Designing a minibinder for a YCII-related domain

The target is a YCII-related domain-containing protein from the Terrabacteria group, possibly a single domain of it.

Target sequence: MPSWIYLLHPPRPDFAATMTDEESTVFGEHFAYLQQLLADGVLVLAGPTLGTVNTGIAVFEAPDEAAARAVMEADPTIVHGVVTGELREMRVSLLRGRD

The starting binder has 94 residues: SIEDEFEKELKRRVDEFKNNFPGDSLYHMISLDPNKEYSPEELRKQARAKHWLVSRRIGSLRRIEGKYGKDPKYRKKKKLAKSIRELLEAYLAS

Predicted complex (target, then binder):
């Protein structure tokens, strides 16, 4: 099955350190969404970059681009307009525990 | 519509699960954005994506149903998970 990455670009530098209450609520929903993707066997790995730039990263499997885009577009951070998303097809060439 | 009734009933069952087990991660299924226009081709692609995700969710719900054996502490959790899974299976069969 093809692999994909979506990137979530936060609205400003130092986003994780400066989240509003509303943004924190949306990111709580985002974490629950990712946990569900993991339980569904869709998500491979996820997490933010640290420091001043907090890019969200989700690597996952989906059968085609339409399904992959549906997965990214359903992320609560995209749905609520907190971040902008970027989707790319990728190859997971090496993964600990698989290889 | 059939899709609207499915989404409404799914939300009801998922909300009941979350209200009883707030520490668990059970999120709503993906639905179309009501503020976006979709071409017929886009609608077909979204339908296939949704059916694929529903199939994945059925699998994760089965794992919840089987995870705890016969432990009576988890009987309600398994019952609510089964209720959601049966709705999703009926959706795929329709």
């Amino acid at each position: 099955m093809p692999s994909w990455i979506y990137l979530l670009h936060p609205p400003r530098p130092d986003f994780a350190a400066t989240m509003t209450d509303e943004e924190s609520t949306v990111f709580g929903e985002h974490f629950a969404y990712l946990q569900q993707l993991l339980a569904d066997g869709v998500l491979v790995l996820a997490g933010p970059t640290l420091g001043t730039v907090n890019t969200g990263i989700a690597v996952f499997e989906a059968p085609d681009e339409a399904a992959a885009r549906a997965v990214m577009e359903a992320d609560p951070t995209i749905v609520h307009g907190v971040v902008t998303g970027e989707l790319r097809e990728m190859r997971v060439s090496l993964l600990r525990g698989r290889d | 519509s059939i899709e609207d009734e499915f989404e409404k009933e799914l939300k009801r069952r998922v909300d009941e699960f979350k209200n009883n087990f707030p520490g668990d991660s059970l999120y709503h299924m993906i639905s179309l954005d009501p503020n976006k226009e979709y071409s017929p081709e886009e609608l077909r692609k979204q339908a296939r994506a949704k059916h694929w995700l529903v199939s994945r969710r059925i699998g994760s719900l089965r794992r919840i149903e089987g995870k705890y054996g016969k432990d009576p502490k988890y009987r309600k959790k398994k019952k609510l998970a089964k209720s959601i899974r049966e709705l999703l299976e009926a959706y795929l069969a329709s």

The site spans two helical stretches of the target, roughly Glu29 to Asp40 and Ala66 to Pro76, with neighbouring loop and strand residues. All structures and binding effects here are predicted from computer models of the interface, not measured. Each step modifies the best design so far, called the current lead, and only improvements are carried forward.

Step 1. Problem: Does putting tyrosine in place of Ser25, alanine in place of His28 and leucine in place of Met29 raise predicted binding? Solution: It doesn't; it lowers it. In binder helix 2, position 25 trades a hydrogen bond to target Gln35 for packing against target Ala32, perhaps a poor exchange. Positions 28 and 29 make no steady contact before or after, and no substitution can be blamed individually.

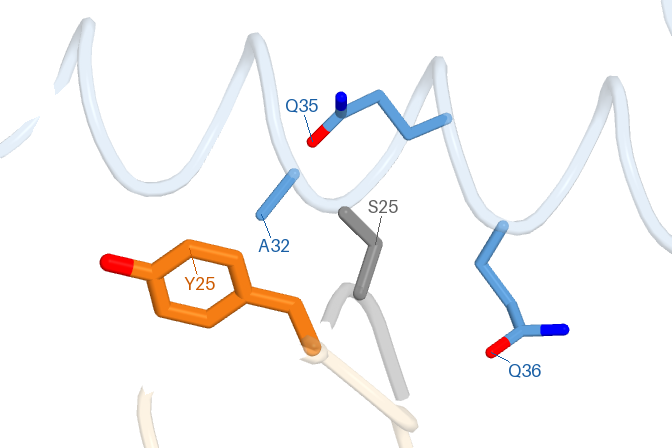
Tyrosine (orange) in place of Ser25 (gray), with target Ala32, Gln35 and Gln36 (blue). Only one of the repeated predictions is pictured each time, with dashes for its possible hydrogen bonds; some don't hold up in repeat predictions, and the text doesn't count them.

Step 2. Problem: Is serine in place of Trp52 expected to increase affinity? Solution: No; a large decrease is expected. Trp52, in binder helix 3, rests against target Val42, Glu61, Ala62, Pro63, Ala67 and Val71. The variant cannot be placed reliably, probably because small, polar serine leaves this mostly nonpolar patch uncovered.

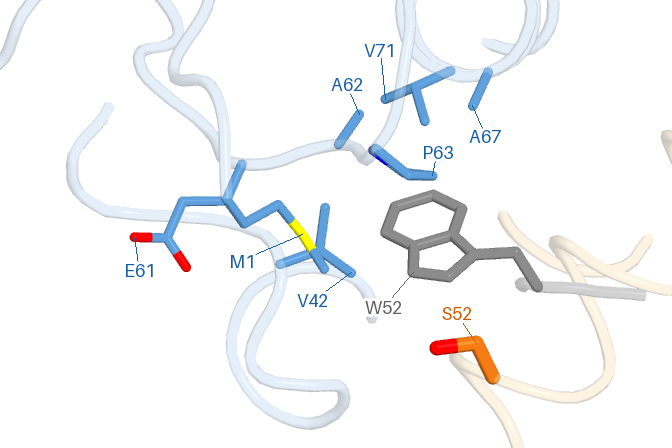
Serine in place of Trp52, overlaid on the earlier pose, with target Val42, Ala62, Pro63 and Val71.

Step 3. Problem: Is the binder predicted to be worse with tyrosine in place of Ser25 and leucine in place of Met29? Solution: No, it is predicted to bind far better, and becomes the current lead. The binder shifts, and position 25 leaves target Gln35 to hydrogen-bond with target Glu29 and His80 and pack against Tyr33, Pro76 and Val79. Unlike the methionine, binder Leu29 settles against target Tyr33, Val71 and Ala74. Covering this hydrophobic surface plausibly explains the pair's gain. Binder His28, the only difference from step 1, now meets target Ala74 and Val79.

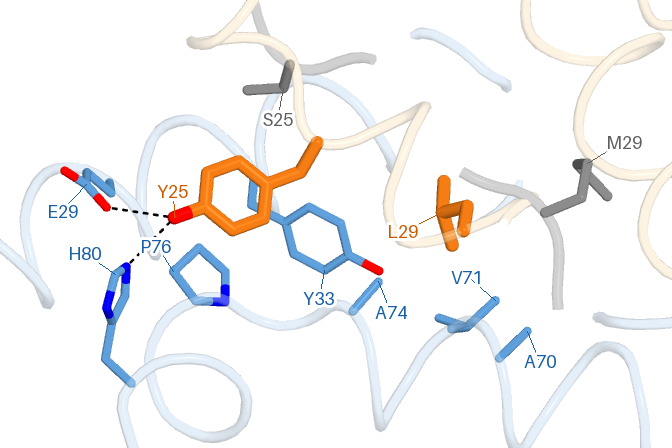
Tyrosine in place of Ser25 and leucine in place of Met29, the old binder overlaid on the new pose, with target Glu29, Tyr33, Ala74 and His80.

Step 4. Problem: Is it harmful or helpful to put alanine in place of Glu16, phenylalanine in place of Tyr27 and threonine in place of Lys77? Solution: Very harmful, by prediction. No dependable binding arrangement emerges. These residues, in binder helices 1, 2 and 4, have no steady target contact in the current lead, so contacts don't explain the loss.

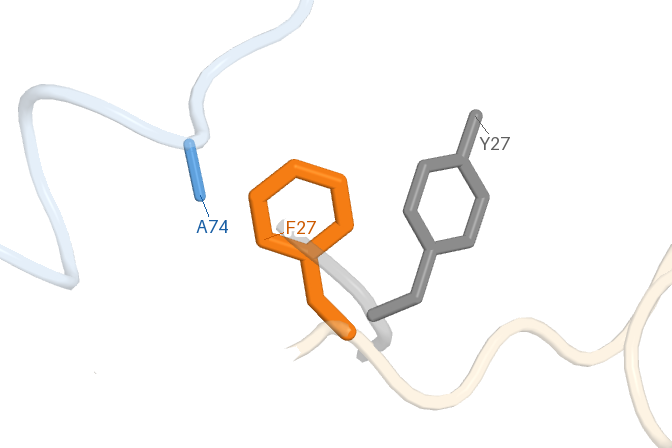
Phenylalanine in place of Tyr27, overlaid on the earlier pose, with target Ala74.

Step 5. Problem: Does putting glutamine in place of Tyr25, leucine in place of Pro34 and glutamine in place of Arg85 raise predicted binding? Solution: It doesn't; predicted binding is about flat, and the current lead stays. Binder Gln25 loses the hydrogen bonds to target Glu29 and His80 but still lies against Tyr33 and Pro76, suggesting those bonds are dispensable. Binder positions 34, in a loop, and 85, in helix 4, make no steady contact.

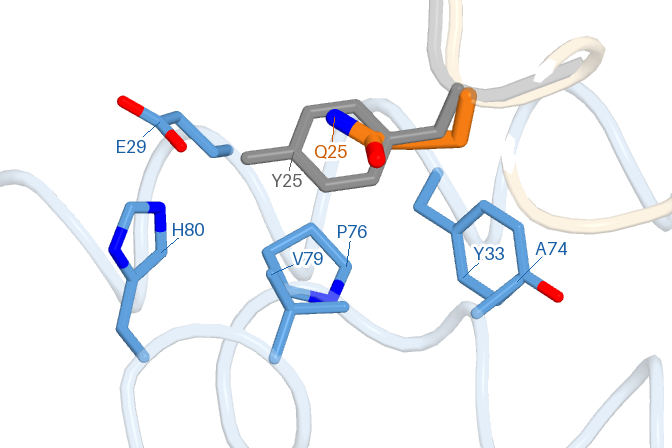
Glutamine in place of Tyr25, with target Glu29, Tyr33, Pro76 and His80.

Step 6. Problem: Is affinity expected to increase with methionine in place of His28, phenylalanine in place of Ala49 and histidine in place of Arg57? Solution: No; a large decrease is expected. In the current lead, His28 touches target Ala74 and Val79, Ala49 sits against target Ala66 and Ala67, and Arg57 forms a salt bridge with target Asp40. The variant's placement is uncertain; crowding at 49 or losing the charge pair could contribute.

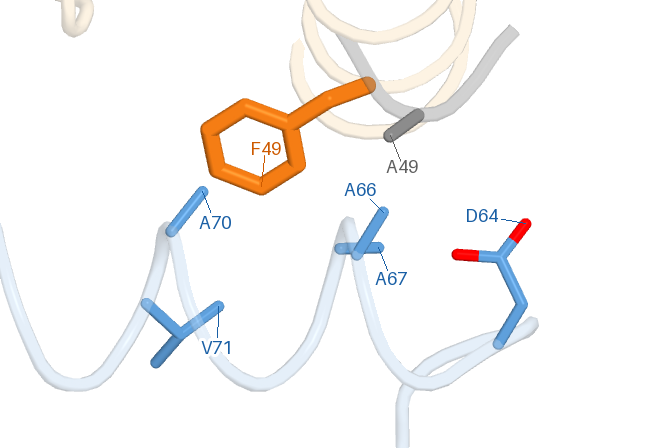
Phenylalanine in place of Ala49, with target Ala66, Ala67 and Ala70.

Step 7. Problem: Is the binder predicted to be worse with tyrosine in place of Ala49? Solution: Yes, far worse. This helix 3 position moves from target Ala66 and Ala67 to Ala67, Ala70 and Val71. The binder shifts, and its Tyr25 loses target Glu29, Tyr33 and Pro76. The ring seems too bulky for such a close approach.

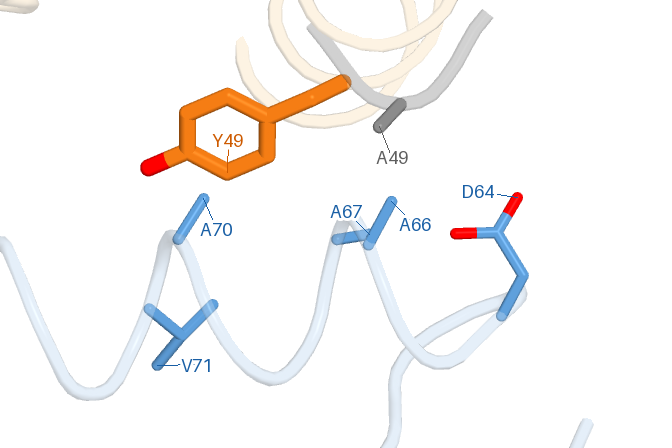
Tyrosine in place of Ala49, with target Ala66, Ala67, Ala70 and Val71.

Step 8. Problem: Is aspartate in place of Glu89 harmful or helpful? Solution: Helpful, by prediction, and the variant becomes the current lead. Neither acid contacts the target steadily from binder helix 4. Elsewhere, binder Gly23 and Tyr25 gain backbone hydrogen bonds to target Gln36, while Tyr25 loses its bonds to target Glu29 and His80. Any effect appears indirect.

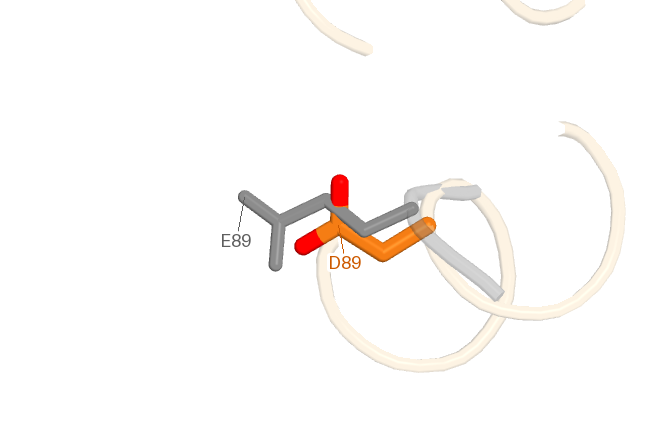
Aspartate in place of Glu89, with no target residue close enough to draw.

Step 9. Problem: Does putting proline in place of Arg57 and valine in place of Arg63 raise predicted binding? Solution: It doesn't; it lowers it sharply. Binder Pro57 still touches target Asp40 but cannot form the salt bridge, and Val63 loses arginine's hydrogen bond to the backbone of target Ala39. Proline may also distort helix 3, though the two substitutions' effects cannot be separated.

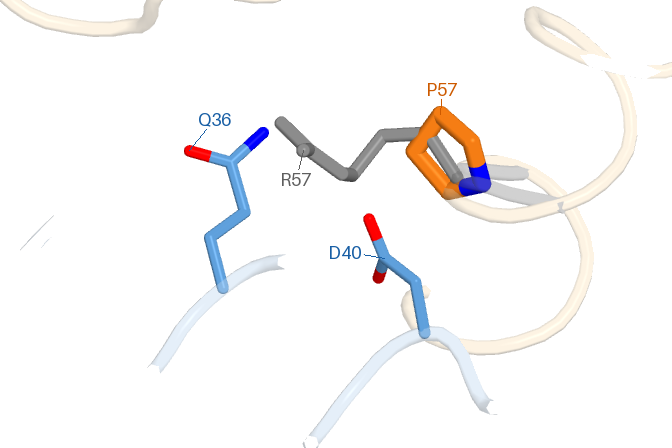
Proline in place of Arg57, with target Gln36 and Asp40.

Step 10. Problem: Is affinity expected to increase with asparagine in place of Leu29 and alanine in place of Ser60? Solution: No; a large decrease is expected. The model finds no convincing fit. Polar asparagine may suit target Tyr33, Val71 and Ala74 less well than leucine, and alanine lacks the hydroxyl that bonds to target Asp40. Either could be responsible.

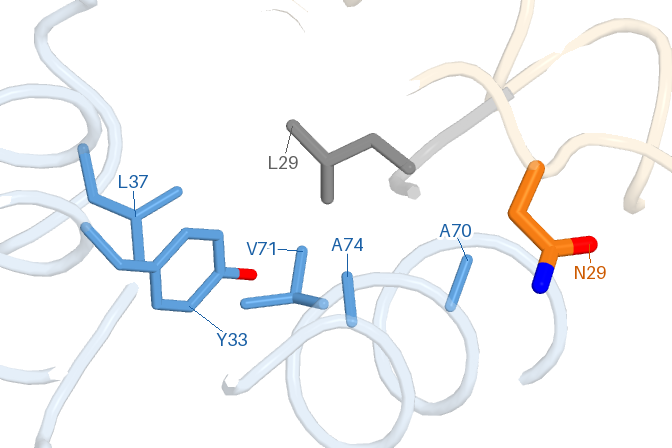
Asparagine in place of Leu29, overlaid on the earlier pose, with target Tyr33, Val71 and Ala74.

Step 11. Problem: Is the binder predicted to be worse with serine in place of Gly23? Solution: Yes, much worse. This loop position loses its backbone hydrogen bond to target Gln36, the binder moves, and its Tyr25 leaves target Glu29 and Tyr33 for Ala32. Glycine may permit a backbone shape that serine disfavors.

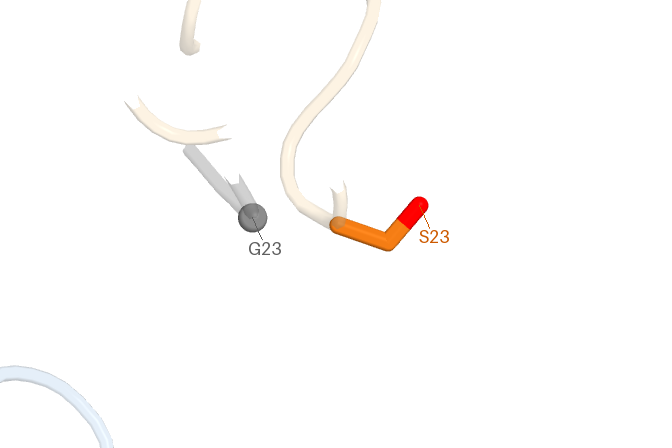
Serine in place of Gly23, the old binder overlaid on the new pose, with no target residue close enough to draw.

Step 12. Problem: Is it harmful or helpful to put glutamine in place of Ala49 and isoleucine in place of Leu53? Solution: Strongly harmful, the model predicts. Binder Gln49 keeps target Ala67 but loses Ala66. Position 53, which grazes target Ala67, Ala70 and Val71 as leucine, only brushes Val42 as isoleucine. Extra length at 49 or altered branching at 53 may disturb the seating of helix 3.

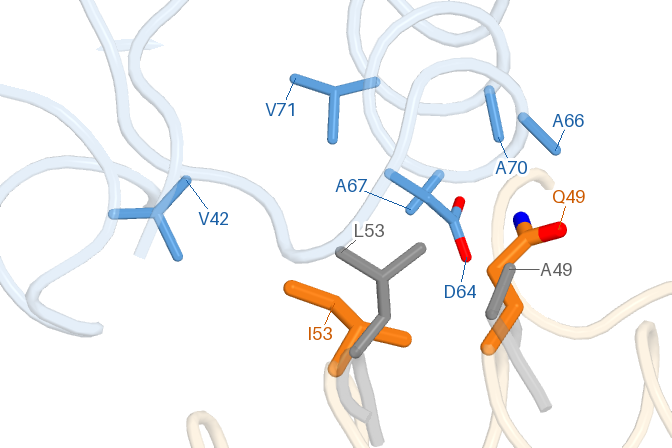
Glutamine in place of Ala49 and isoleucine in place of Leu53, with target Val42, Ala66, Ala67 and Val71.

Step 13. Problem: Does alanine in place of His28 raise predicted binding? Solution: It doesn't; it lowers it greatly. Position 28 loses target Ala74 and Val79, the binder shifts, and its Tyr25 slips from target Tyr33 to Ala32. As steps 1 and 3 also suggest, histidine seems to help position helix 2 in this sequence.

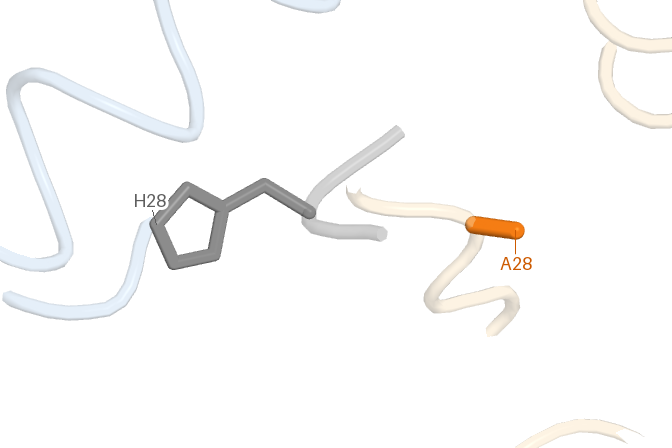
Alanine in place of His28, the old binder overlaid on the new pose, with no target residue close enough to draw.

Step 14. Problem: Is histidine in place of Leu26 expected to increase affinity? Solution: No; a large decrease is expected. Both residues merely skim target Gln36, so local contacts don't explain it. The binder does move, pulling its Tyr25 off target Glu29 and Tyr33, so leucine may support the placement of helix 2.

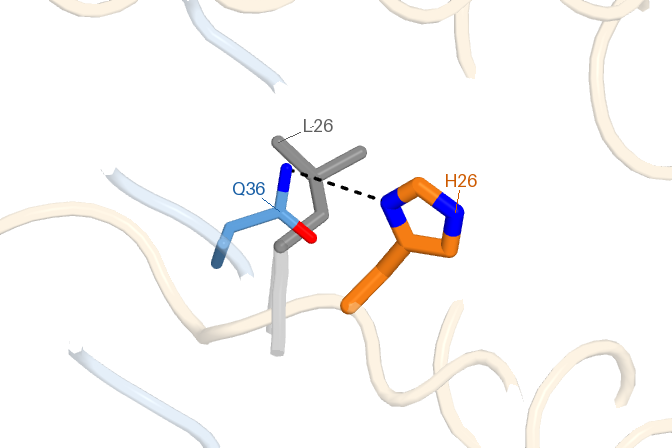
Histidine in place of Leu26, the old binder overlaid on the new pose, with target Gln36.

Step 15. Problem: Is the binder predicted to be worse with glutamate in place of Lys82? Solution: No, it is predicted to bind about the same, and the current lead stays. This helix 4 position has no steady target contact with either charge. Binder Tyr25 regains hydrogen bonds to target Glu29 and His80 as the backbone bonds to target Gln36 disappear, apparently an even trade.

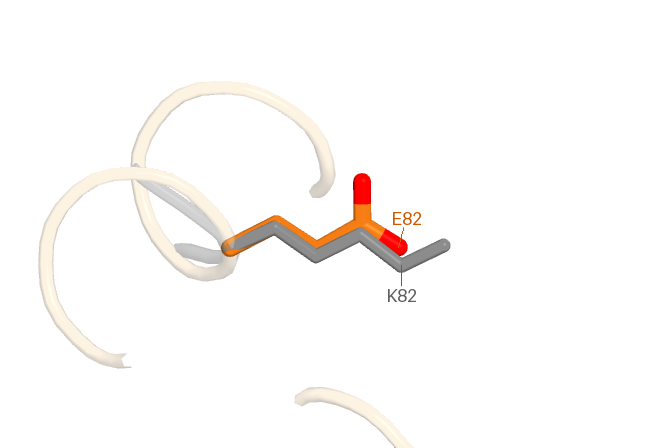
Glutamate in place of Lys82, with no target residue close enough to draw.

Step 16. Problem: Is tyrosine in place of Ser60 harmful or helpful? Solution: Very harmful, as modelled. Serine's hydrogen bond to target Asp40 gives way to packing against target Ala39. The binder shifts, and its Tyr25 loses target Glu29 and Tyr33. Tyrosine probably carries its hydroxyl too far from helix 3 to replace serine's.

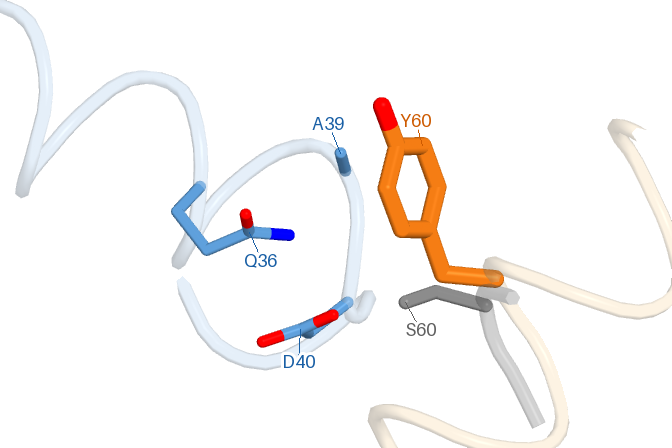
Tyrosine in place of Ser60, with target Gln36, Ala39 and Asp40.

Step 17. Problem: Does putting alanine in place of His28, leucine in place of His51 and alanine in place of Lys73 raise predicted binding? Solution: It does, and all three enter the current lead. Binder Ala28 loses target Val79 but keeps Ala74, and the other contacts hold. Positions 51 and 73 make no steady contact before or after. Since Ala28 alone is unfavorable in step 13, one or both companions seem to compensate, perhaps by stabilizing binder helices 3 and 4.

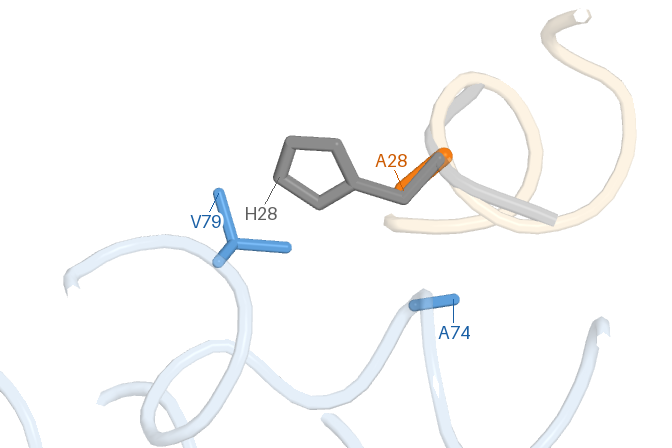
Alanine in place of His28, with target Ala74 and Val79.

Step 18. Problem: Is valine in place of Ala49 expected to increase affinity? Solution: No; a decrease is expected. Valine still meets target Ala66 and Ala67, but binder Gly23 loses its bond to target Gln36, and binder Arg57 its packing against target Asp40. Even modest extra bulk seems to disturb the fit.

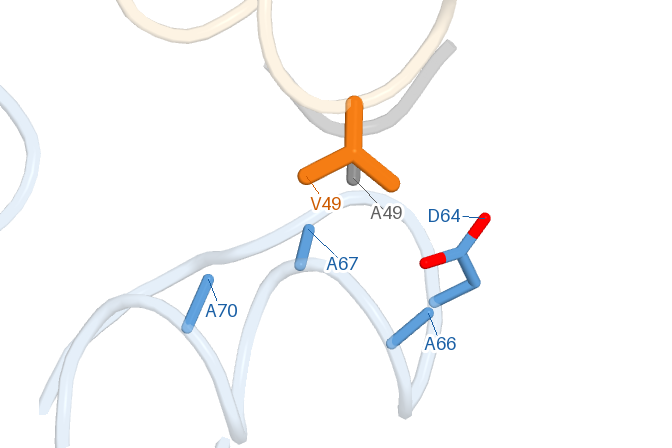
Valine in place of Ala49, with target Asp64, Ala66, Ala67 and Ala70.

Step 19. Problem: Is the binder predicted to be worse with alanine in place of Leu29? Solution: No, predicted binding is about the same, and leucine stays. Packing against target Tyr33, Val71 and Ala74 dwindles to a light touch on Ala70 and Ala74. Binder Tyr25 exchanges its bond to target Gln36 for bonds to Glu29 and His80 and contact with Val79, which may offset the loss.

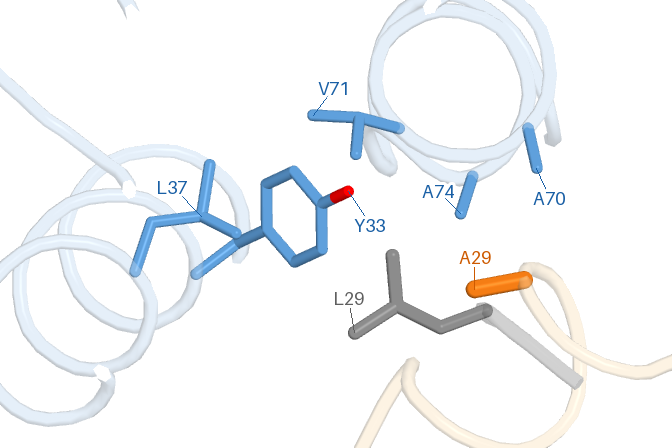
Alanine in place of Leu29, with target Tyr33, Ala70, Val71 and Ala74.

The best design overall comes from step 17: SIEDEFEKELKRRVDEFKNNFPGDYLYALISLDPNKEYSPEELRKQARAKLWLVSRRIGSLRRIEGKYGKDPAYRKKKKLAKSIRELLDAYLAS

It carries tyrosine in place of Ser25, alanine in place of His28, leucine in place of Met29, leucine in place of His51, alanine in place of Lys73 and aspartate in place of Glu89. Its interface is modelled with confidence, and it is predicted to bind far better than the starting design.

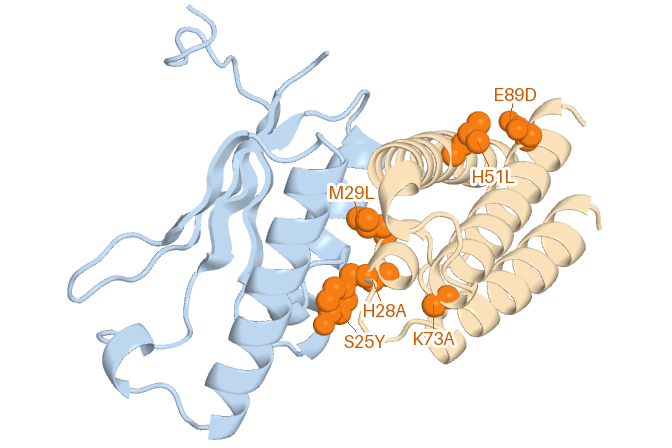
The final complex, with the target pale blue, the binder pale orange and side chains that differ from the start as orange spheres.

On binder helix 3, the predictions favor a large aromatic, Trp52, against target Met1, Val42, Ala62 and Pro63, and a tiny Ala49 against target Ala66 and Ala67. They also favor keeping the polar row of Arg56, Arg57, Ser60 and Arg63, which engages target Asp40 and the backbone of Ala39.

Around helix 2, they favor glycine at 23, leucine at 26, and Tyr25 with Leu29 covering the target surface around Tyr33, Ala74 and Pro76, although variants with glutamine at 25 or alanine at 29 fare about as well. Alanine at 28 is favored only alongside the substitutions at 51 and 73. The predictions argue against enlarging position 49, putting a small polar residue at 52 or a bulky one at 60, removing the arginines at 57 and 63 together, and assuming that a residue with little target contact is free to change.